# Mutating a minibinder against peptidyl-tRNA hydrolase

One lysine stands apart in this site on a Bacillales peptidyl-tRNA hydrolase: it sits on a strand, while its neighbours at the interface belong to helices and loops. A 65-residue minibinder was modelled against this surface and mutated trial by trial, each variant being compared with the best design so far, the reference. All structures and binding effects here are computed predictions, not experimental findings.

Target sequence: MTAPTRDIVQYYIVNTELGMSPGKIAAQVAHAATTMTLHCLLNDKSSHAVFQAWLNAGQKKIVLQGTEADLLRLSGEGYLSIRDAGHTEIPSGSLTVVVLPPADKEELRQVVGSFKLL

Starting binder: DDEELYFEALQEITDNFAAGLEVYGGEEDPEEFAEESAYIVYEATGNEDLYEFFLSLFREIVENY

The predicted pose of the binder on its target:
């Protein structure tokens, strides 16, 4: 058994077309992070190992810019998505964040390589 | 084992809330953020006991913030 040698990260794609304030973005990313944690914990044992590796690697979260179309496409591919509950400054049910499960950063390049940092 | 991972996940969820609260609470209602955060747990788990546990925990954090 070796120490992790990979850069295990979580990517968050934020819908920049919604015009969310920095505080709202932070809140929606926090919701996405909690949802992802629960999914990793509750859905299968293989997710436990990757999530633990992410914890040990320093819990790196990378936030990227996306369009509504980008988020809809990723959501349709099965990635977890957050919709706003309607208690905030944007319309209820707005698709605010898509979060990718923890994985090796190099393996995610083909999914997120075209997105810019937020 | 699973218990250790579960405890670490609880810490991660708590840390996510605290980080969001620092920015969000400066601009909007922290109690509303606590309620939304607990509801996310309910949506992900379907578990009302977990919802109430996290709601109480988040409210304590808001009170001491």
């Amino acid at each position: 058994m070796t120490a992790p040698t990979r850069d295990i990260v979580q990517y968050y794609i934020v819908n920049t077309e919604l015009g969310m304030s920095p505080g709202k973005i932070a809140a929606q990313v926090a919701h996405a992070a909690t949802t992802m944690t629960l999914h990793c914990l509750l859905n299968d044992k293989s997710s436990h190992a990757v999530f633990q590796a992410w914890l040990n690697a320093g819990q790196k979260k990378i936030v990227l810019q996306g369009t509504e179309a980008d988020l809809l496409r990723l959501s349709g591919e099965g990635y977890l998505s957050i919709r706003d509950a309607g208690h905030t400054e944007i319309p209820s049910g707005s698709l605010t964040v898509v979060v990718l499960p923890p994985a090796d950063k190099e393996e995610l390049r083909q999914v997120v390589g075209s997105f810019k940092l937020l | 084992d699973d218990e250790e991972l579960y405890f670490e996940a609880l810490q991660e969820i708590t840390d996510n809330f605290a980080a969001g609260l620092e920015v969000y609470g400066g601009e909007e209602d922290p109690e509303e953020f606590a309620e939304e955060s607990a509801y996310i747990v309910y949506e992900a788990t379907g578990n009302e006991d977990l919802y109430e546990f996290f709601l109480s925990l988040f409210r304590e954090i808001v009170e001491n913030y």

The binder's first helix ran from the target's Phe51 and Leu41, past that lysine, Lys61, to Ala26. Its second helix lay against the target's Ala27, His31, Thr34 and Leu38.

## Trial 1: Ile40Val

Ile40, on the binder's second helix, packed against the target's His31 and Thr34. When we introduced Ile40Val, we saw tighter predicted binding, and the variant became the reference.

Valine kept the same partners, and the binder's Glu28 came to rest on the target's Thr88. A side chain one carbon smaller may have let the helix settle more comfortably.

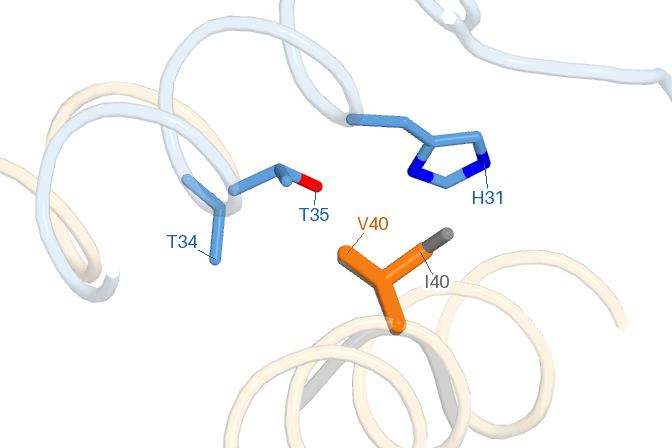
Ile40Val, with the old side chain in gray, the new one in orange and the target's His31, Thr34 and Thr35 in blue. Only one of the repeated predictions is pictured each time, with dashes for its possible hydrogen bonds; only those that persist from model to model count as bonds in the text.

## Trial 2: Leu5Lys

Leu5, near the start of the first helix, lay against the target's His48, Phe51 and Gln52. The Leu5Lys variant seemed, in the model, to bind far less strongly than the reference and was dropped.

The binder could no longer be placed with confidence. This partly aromatic patch probably needed a nonpolar partner and accommodated lysine's charge poorly.

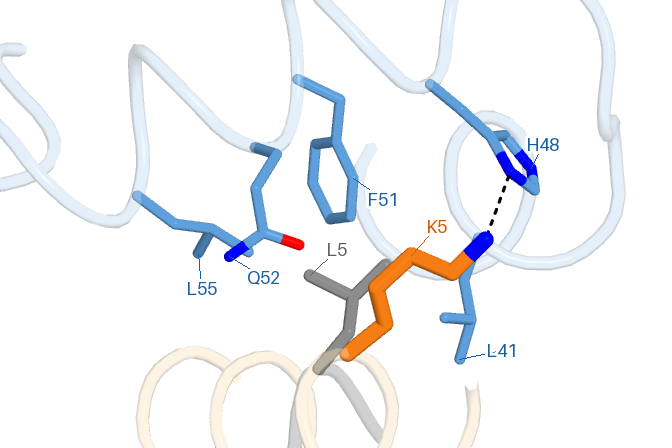
Leu5Lys beside the target's Leu41, His48, Phe51, Gln52 and Leu55.

## Trial 3: Phe33Arg

Phe33, on the second helix, covered the target's Ala27 and His31. The predicted verdict on Phe33Arg was strongly destabilizing for binding, so phenylalanine stayed.

Arginine only grazed the target's Gly23 and Ala27. The binder's Glu12 also lost a hydrogen bond to Gln59, and its Glu28 moved away from Thr88 and Glu89. A flexible, charged chain was probably a poor substitute for a flat ring on this surface.

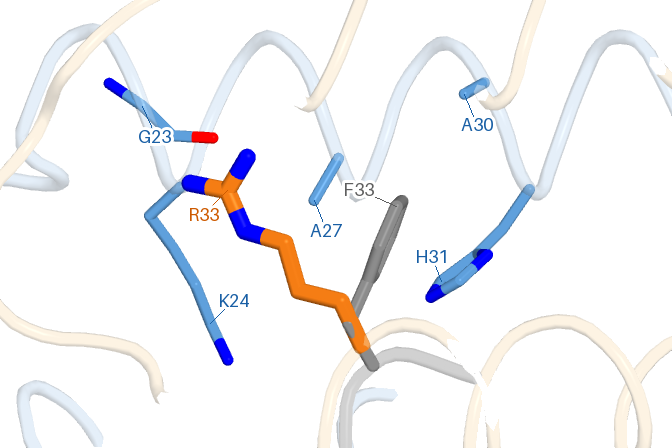
Phe33Arg near the target's Gly23, Ala27 and His31.

## Trial 4: Glu28Val

Glu28, in the loop between the binder's helices, touched and hydrogen-bonded to the target's Thr88, but also sat near the similarly charged Glu89. With Glu28Val in place, the binder was predicted to bind as before, and the reference stood.

Valine made no lasting contact. Losing the hydrogen bond may have been offset by relieving the repulsion, or neither mattered much.

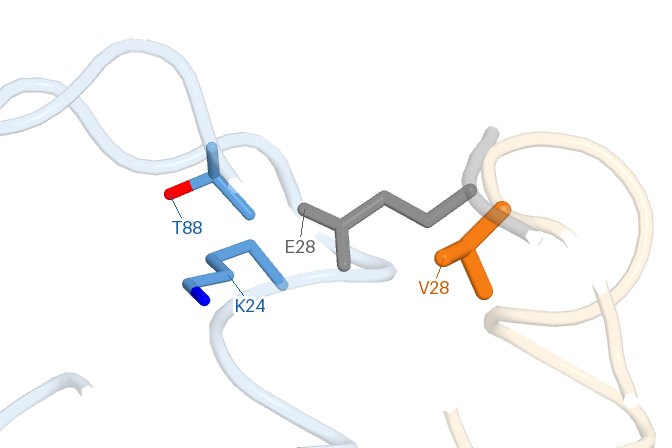
Glu28Val with the target's Lys24 and Thr88.

## Trial 5: Glu28Arg

Glu28Arg reversed the charge of the same loop residue beside the target's Thr88 and Glu89. On introducing it, we saw steady predicted binding and kept the reference.

Arginine ended up near the target's Lys24, exchanging one like-charged neighbour for another. The binder's Glu36 gained packing and a hydrogen bond with His31 but approached the acidic Asp84, while its Thr45 lost touch with Leu42. These shifts apparently added up to little.

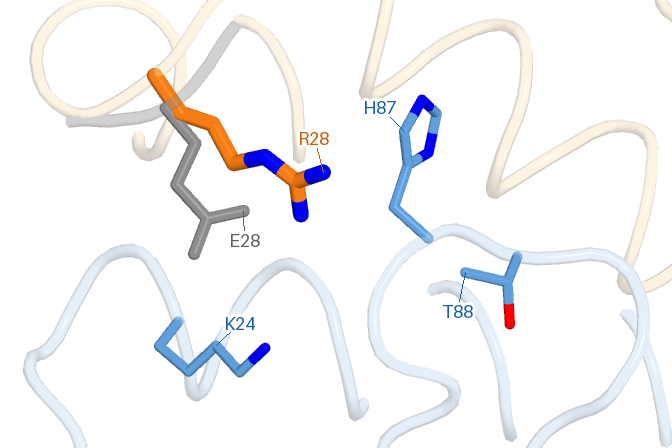
Glu28Arg with the target's Lys24, His87 and Thr88.

## Trial 6: Val40Asn

The binder's Val40 rested on the target's His31 and Thr34. Val40Asn appeared to bind far more weakly than the reference in the prediction, and it was discarded.

No reliable binding arrangement emerged. Asparagine is close to valine in size, so polarity was the likelier problem: burying an amide is costly without hydrogen-bond partners. Both isoleucine and valine had offered a branched, nonpolar surface here.

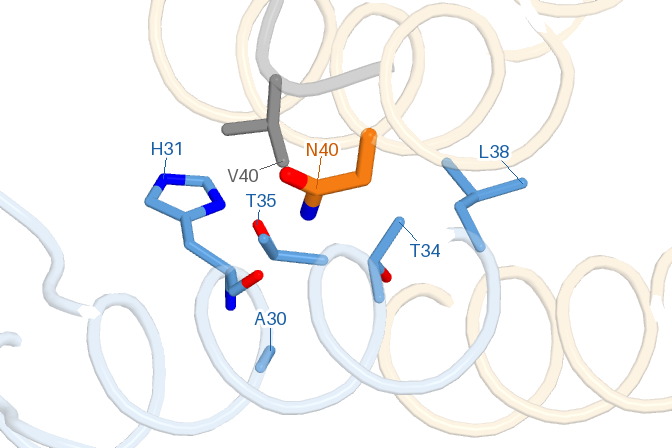
Val40Asn laid onto the earlier design's pose, beside the target's His31, Thr34 and Leu38.

## Trial 7: Leu5Glu and Ser37Ala

Leu5Glu replaced the leucine against the target's His48, Phe51 and Gln52, while Ser37Ala changed a second-helix serine that just brushed His31. The computed verdict on the pair was severely destabilizing for binding, and neither was kept.

The model could not settle on a placement. A charge at position 5 was the natural suspect after Leu5Lys, though the two mutations were not separated.

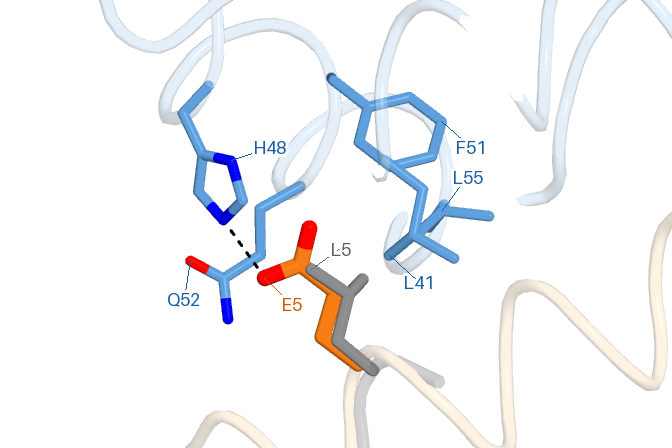
Leu5Glu beside the target's His48, Phe51 and Gln52.

## Trial 8: Tyr6Arg

Tyr6, on the first helix, leaned on the target's Leu41. Given Tyr6Arg, the binder held the target about as before in the model, so the reference was unchanged.

Arginine also lay against Leu41, presumably using the nonpolar stretch of its side chain. The binder's Ala9 lost contact with that leucine, while its Glu12 gained packing on Thr37 and its Glu36 a hydrogen bond to His31.

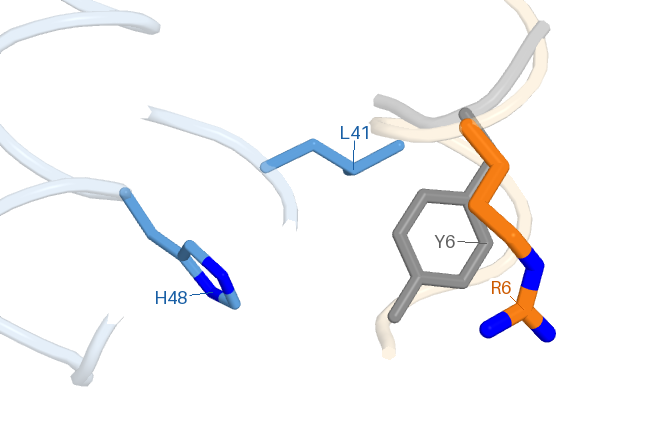
Tyr6Arg with the target's Leu41 and His48.

## Trial 9: Glu8Arg

Glu8, also on the first helix, hydrogen-bonded to the target's Gln52 and packed on Leu55. Introducing Glu8Arg gave tighter computed binding, and this variant became the reference.

Arginine retained the packing on Leu55 and traded the Gln52 bond for hydrogen bonds to Asn56 and the backbone of Leu55. Its length and hydrogen-bond donors probably suited the oxygen atoms available at the end of this target helix.

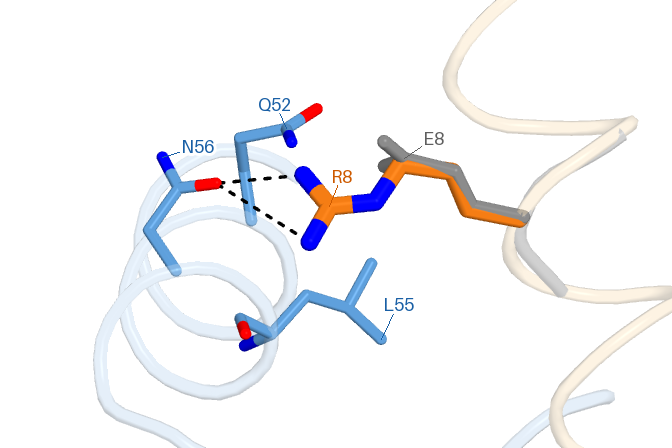
Glu8Arg with the target's Gln52, Leu55 and Asn56.

## Trial 10: Asn16Asp

Asn16, farther along the first helix, touched the target's Ala30 and Ala33 and hydrogen-bonded to Lys61. The Asn16Asp variant was predicted to bind more strongly than the reference and replaced it.

Aspartate remained against Ala33 and formed a salt bridge with Lys61. Adding a complementary charge with almost no change of shape was the likely benefit. Meanwhile, the binder's Arg8 lost its bond to the Leu55 backbone, and its Tyr24 left Gly23.

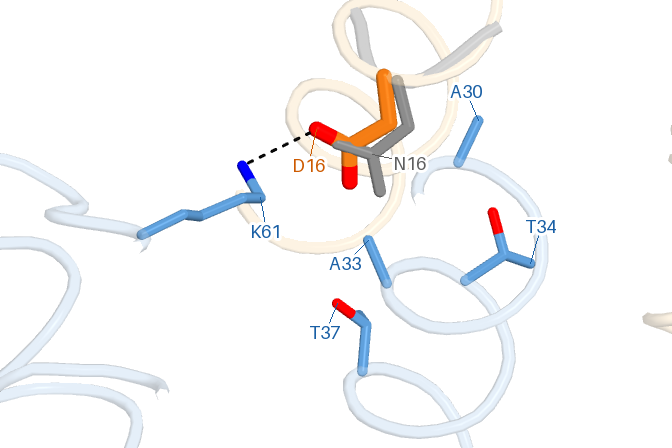
Asn16Asp with the target's Ala30, Ala33 and Lys61.

## Trial 11: Glu28Met

In this reference, the binder's Glu28 only skimmed the target's Thr88 and Glu89. Glu28Met was judged neutral for predicted binding and was not carried forward.

Methionine found no steady partner, suggesting there was no nonpolar pocket within reach. The binder's Tyr24 picked up contacts with the target's Gly23 and Lys24, without evident benefit.

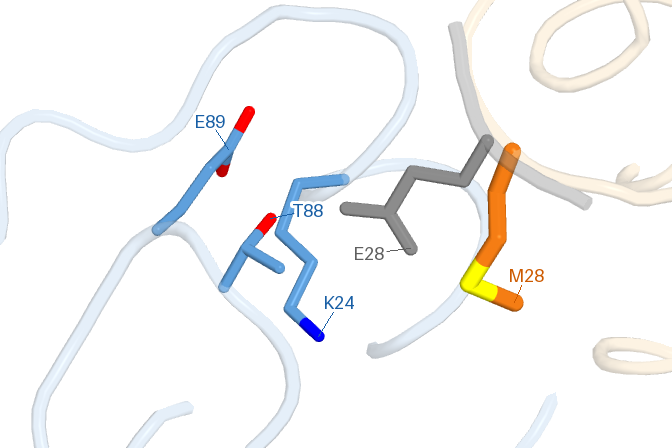
Glu28Met near the target's Lys24, Thr88 and Glu89.

## Trial 12: Glu28Asp

Glu28Asp kept the charge but shortened the loop side chain that brushed the target's Thr88 and Glu89. With this change, the binder was expected to bind much as before, and glutamate stayed.

Aspartate made no persistent contact, although the binder's Glu36 now touched the target's His87. Such indifference to length, charge and polarity suggested that position 28 mostly faced solvent.

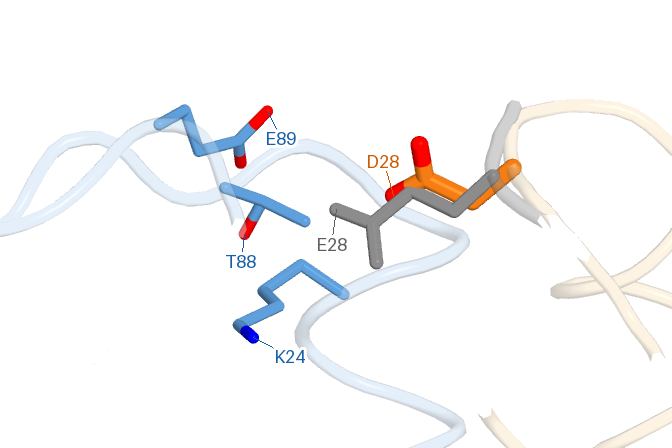
Glu28Asp near the target's Lys24, Thr88 and Glu89.

## Trial 13: Glu32Ser

Glu32, early in the second helix, made only glancing contact with the target's His87. When we introduced Glu32Ser, predicted binding held steady, as did the reference.

Serine had no consistent contact with the target. The glutamate had probably contributed little to begin with.

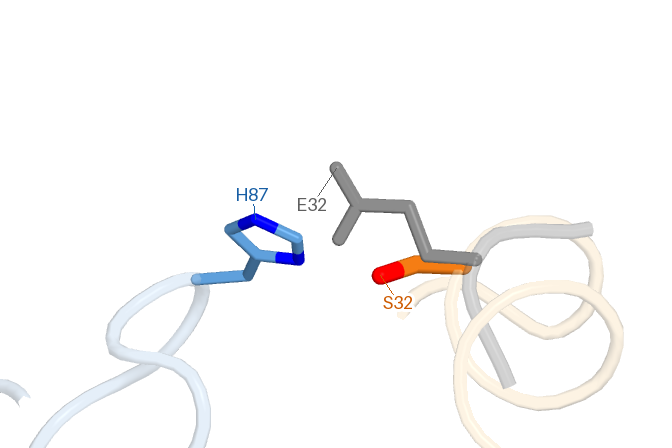
Glu32Ser near the target's His87.

## Trial 14: Leu5Ala and Val41Gly

Leu5Ala shortened the leucine nestled among the target's Leu41, His48, Phe51 and Gln52. Val41Gly removed a second-helix side chain that rested on the target's Leu38. The double variant seemed to bind far less strongly in the model and was set aside.

Its position on the target was left uncertain. Both mutations removed nonpolar surface, and glycine can also weaken a helix, so either or both could have been responsible.

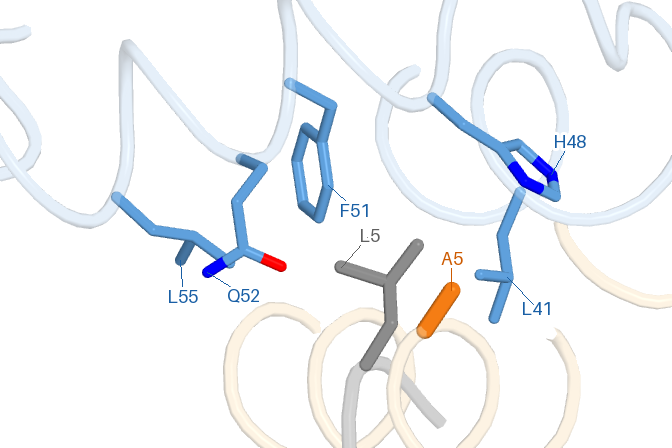
Leu5Ala laid onto the earlier design's pose, beside the target's Leu41, His48, Phe51 and Gln52.

## Trial 15: Gly20Ala and Thr45Ser

Gly20, on the first helix, hardly reached the target's Ala26 and Ala30, while Thr45, on the second, packed on Leu38. Together, Gly20Ala and Thr45Ser were predicted to stabilize binding, and both entered the reference.

Alanine packed against Ala26, whereas serine only grazed Leu38 and Leu42. The binder's Ala44 gained contact with the target's Thr35, and its Asp16 lost contact with Ala33. The added methyl may have filled a gap and steadied the helix, or the smaller serine may have allowed a closer fit. Neither was tested alone.

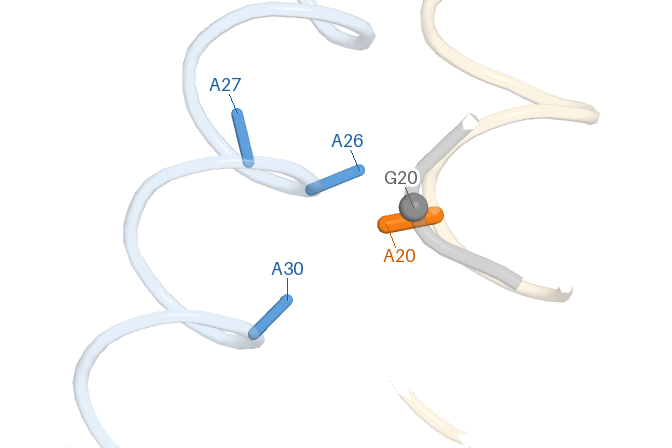
Gly20Ala with the target's Ala26, Ala27 and Ala30.

## Trial 16: Tyr6Arg and Glu12Ala

Tyr6Arg again replaced the ring on the target's Leu41. It came with Glu12Ala, which removed a first-helix glutamate that packed on Trp54 and formed a salt bridge with Lys61. Carrying both, the binder was predicted to bind as before, and the reference stood.

Arginine kept the Leu41 contact, alanine just brushed Leu55 and Gln59, and the binder's Arg8 regained its bond to the Leu55 backbone. The lost salt bridge may have been dispensable because the binder's Asp16 still paired with Lys61.

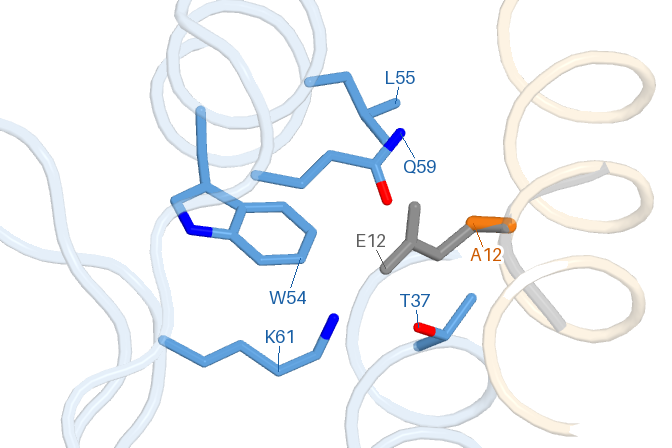
Glu12Ala with the target's Trp54, Leu55, Gln59 and Lys61.

## Trial 17: Tyr6Arg

Here Tyr6Arg alone replaced the tyrosine resting on the target's Leu41. Introducing it left computed binding about level, and it was not adopted.

Arginine once more packed on Leu41. It therefore seemed unlikely to have masked a substantial cost of Glu12Ala in the previous trial.

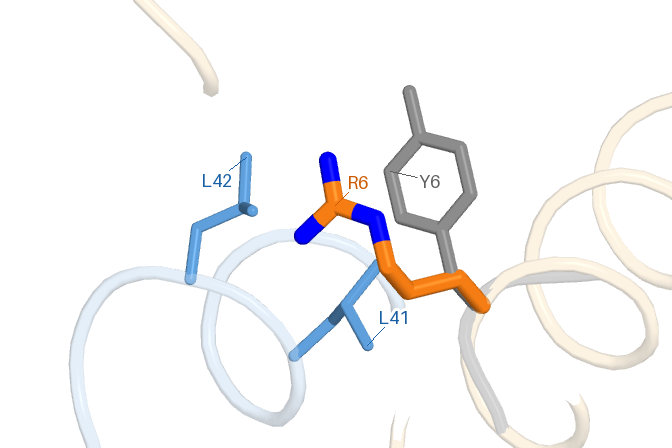
Tyr6Arg with the target's Leu41 and Leu42.

## The best design

The best design came from trial 15 and carried Glu8Arg, Asn16Asp, Gly20Ala, Ile40Val and Thr45Ser. It was predicted to bind far better than the start, with a confidently modelled interface.

Final binder: DDEELYFRALQEITDDFAAALEVYGGEEDPEEFAEESAYVVYEASGNEDLYEFFLSLFREIVENY

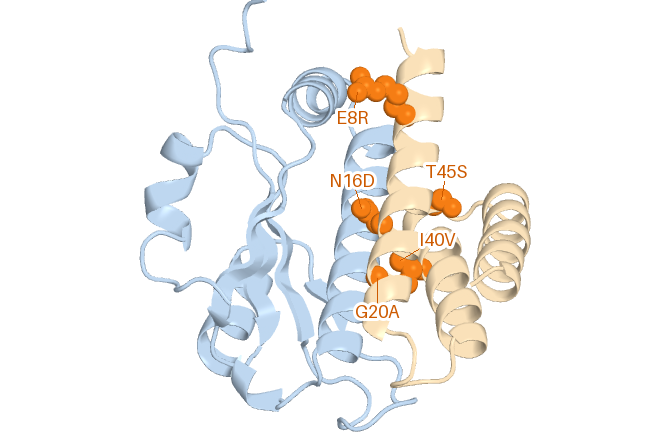
The final complex, with the target in pale blue, the binder in pale orange and the side chains that differ from the start as orange spheres.

## What this target wants

The predictions favored nonpolar anchors on the binder: leucine at position 5 against the target's His48, Phe51 and Gln52, phenylalanine at 33 over Ala27 and His31, and valine at 40 against His31 and Thr34. Between them, the binder's Ile13 and Val41 covered the target's Leu38, though neither was tested on its own.

Among polar contacts, the models preferred arginine at binder position 8, reaching the target's Leu55 and Asn56, and aspartate at 16, paired with Lys61. Alanine at 20 and serine at 45 were favored as a pair. Positions 6, 28 and 32 tolerated the substitutions tried, as apparently did 12 with Asp16 present.

The predictions argued most strongly against a charge at binder position 5 or 33, a polar amide at 40, and shrinking the side chains at 5 and 41 together.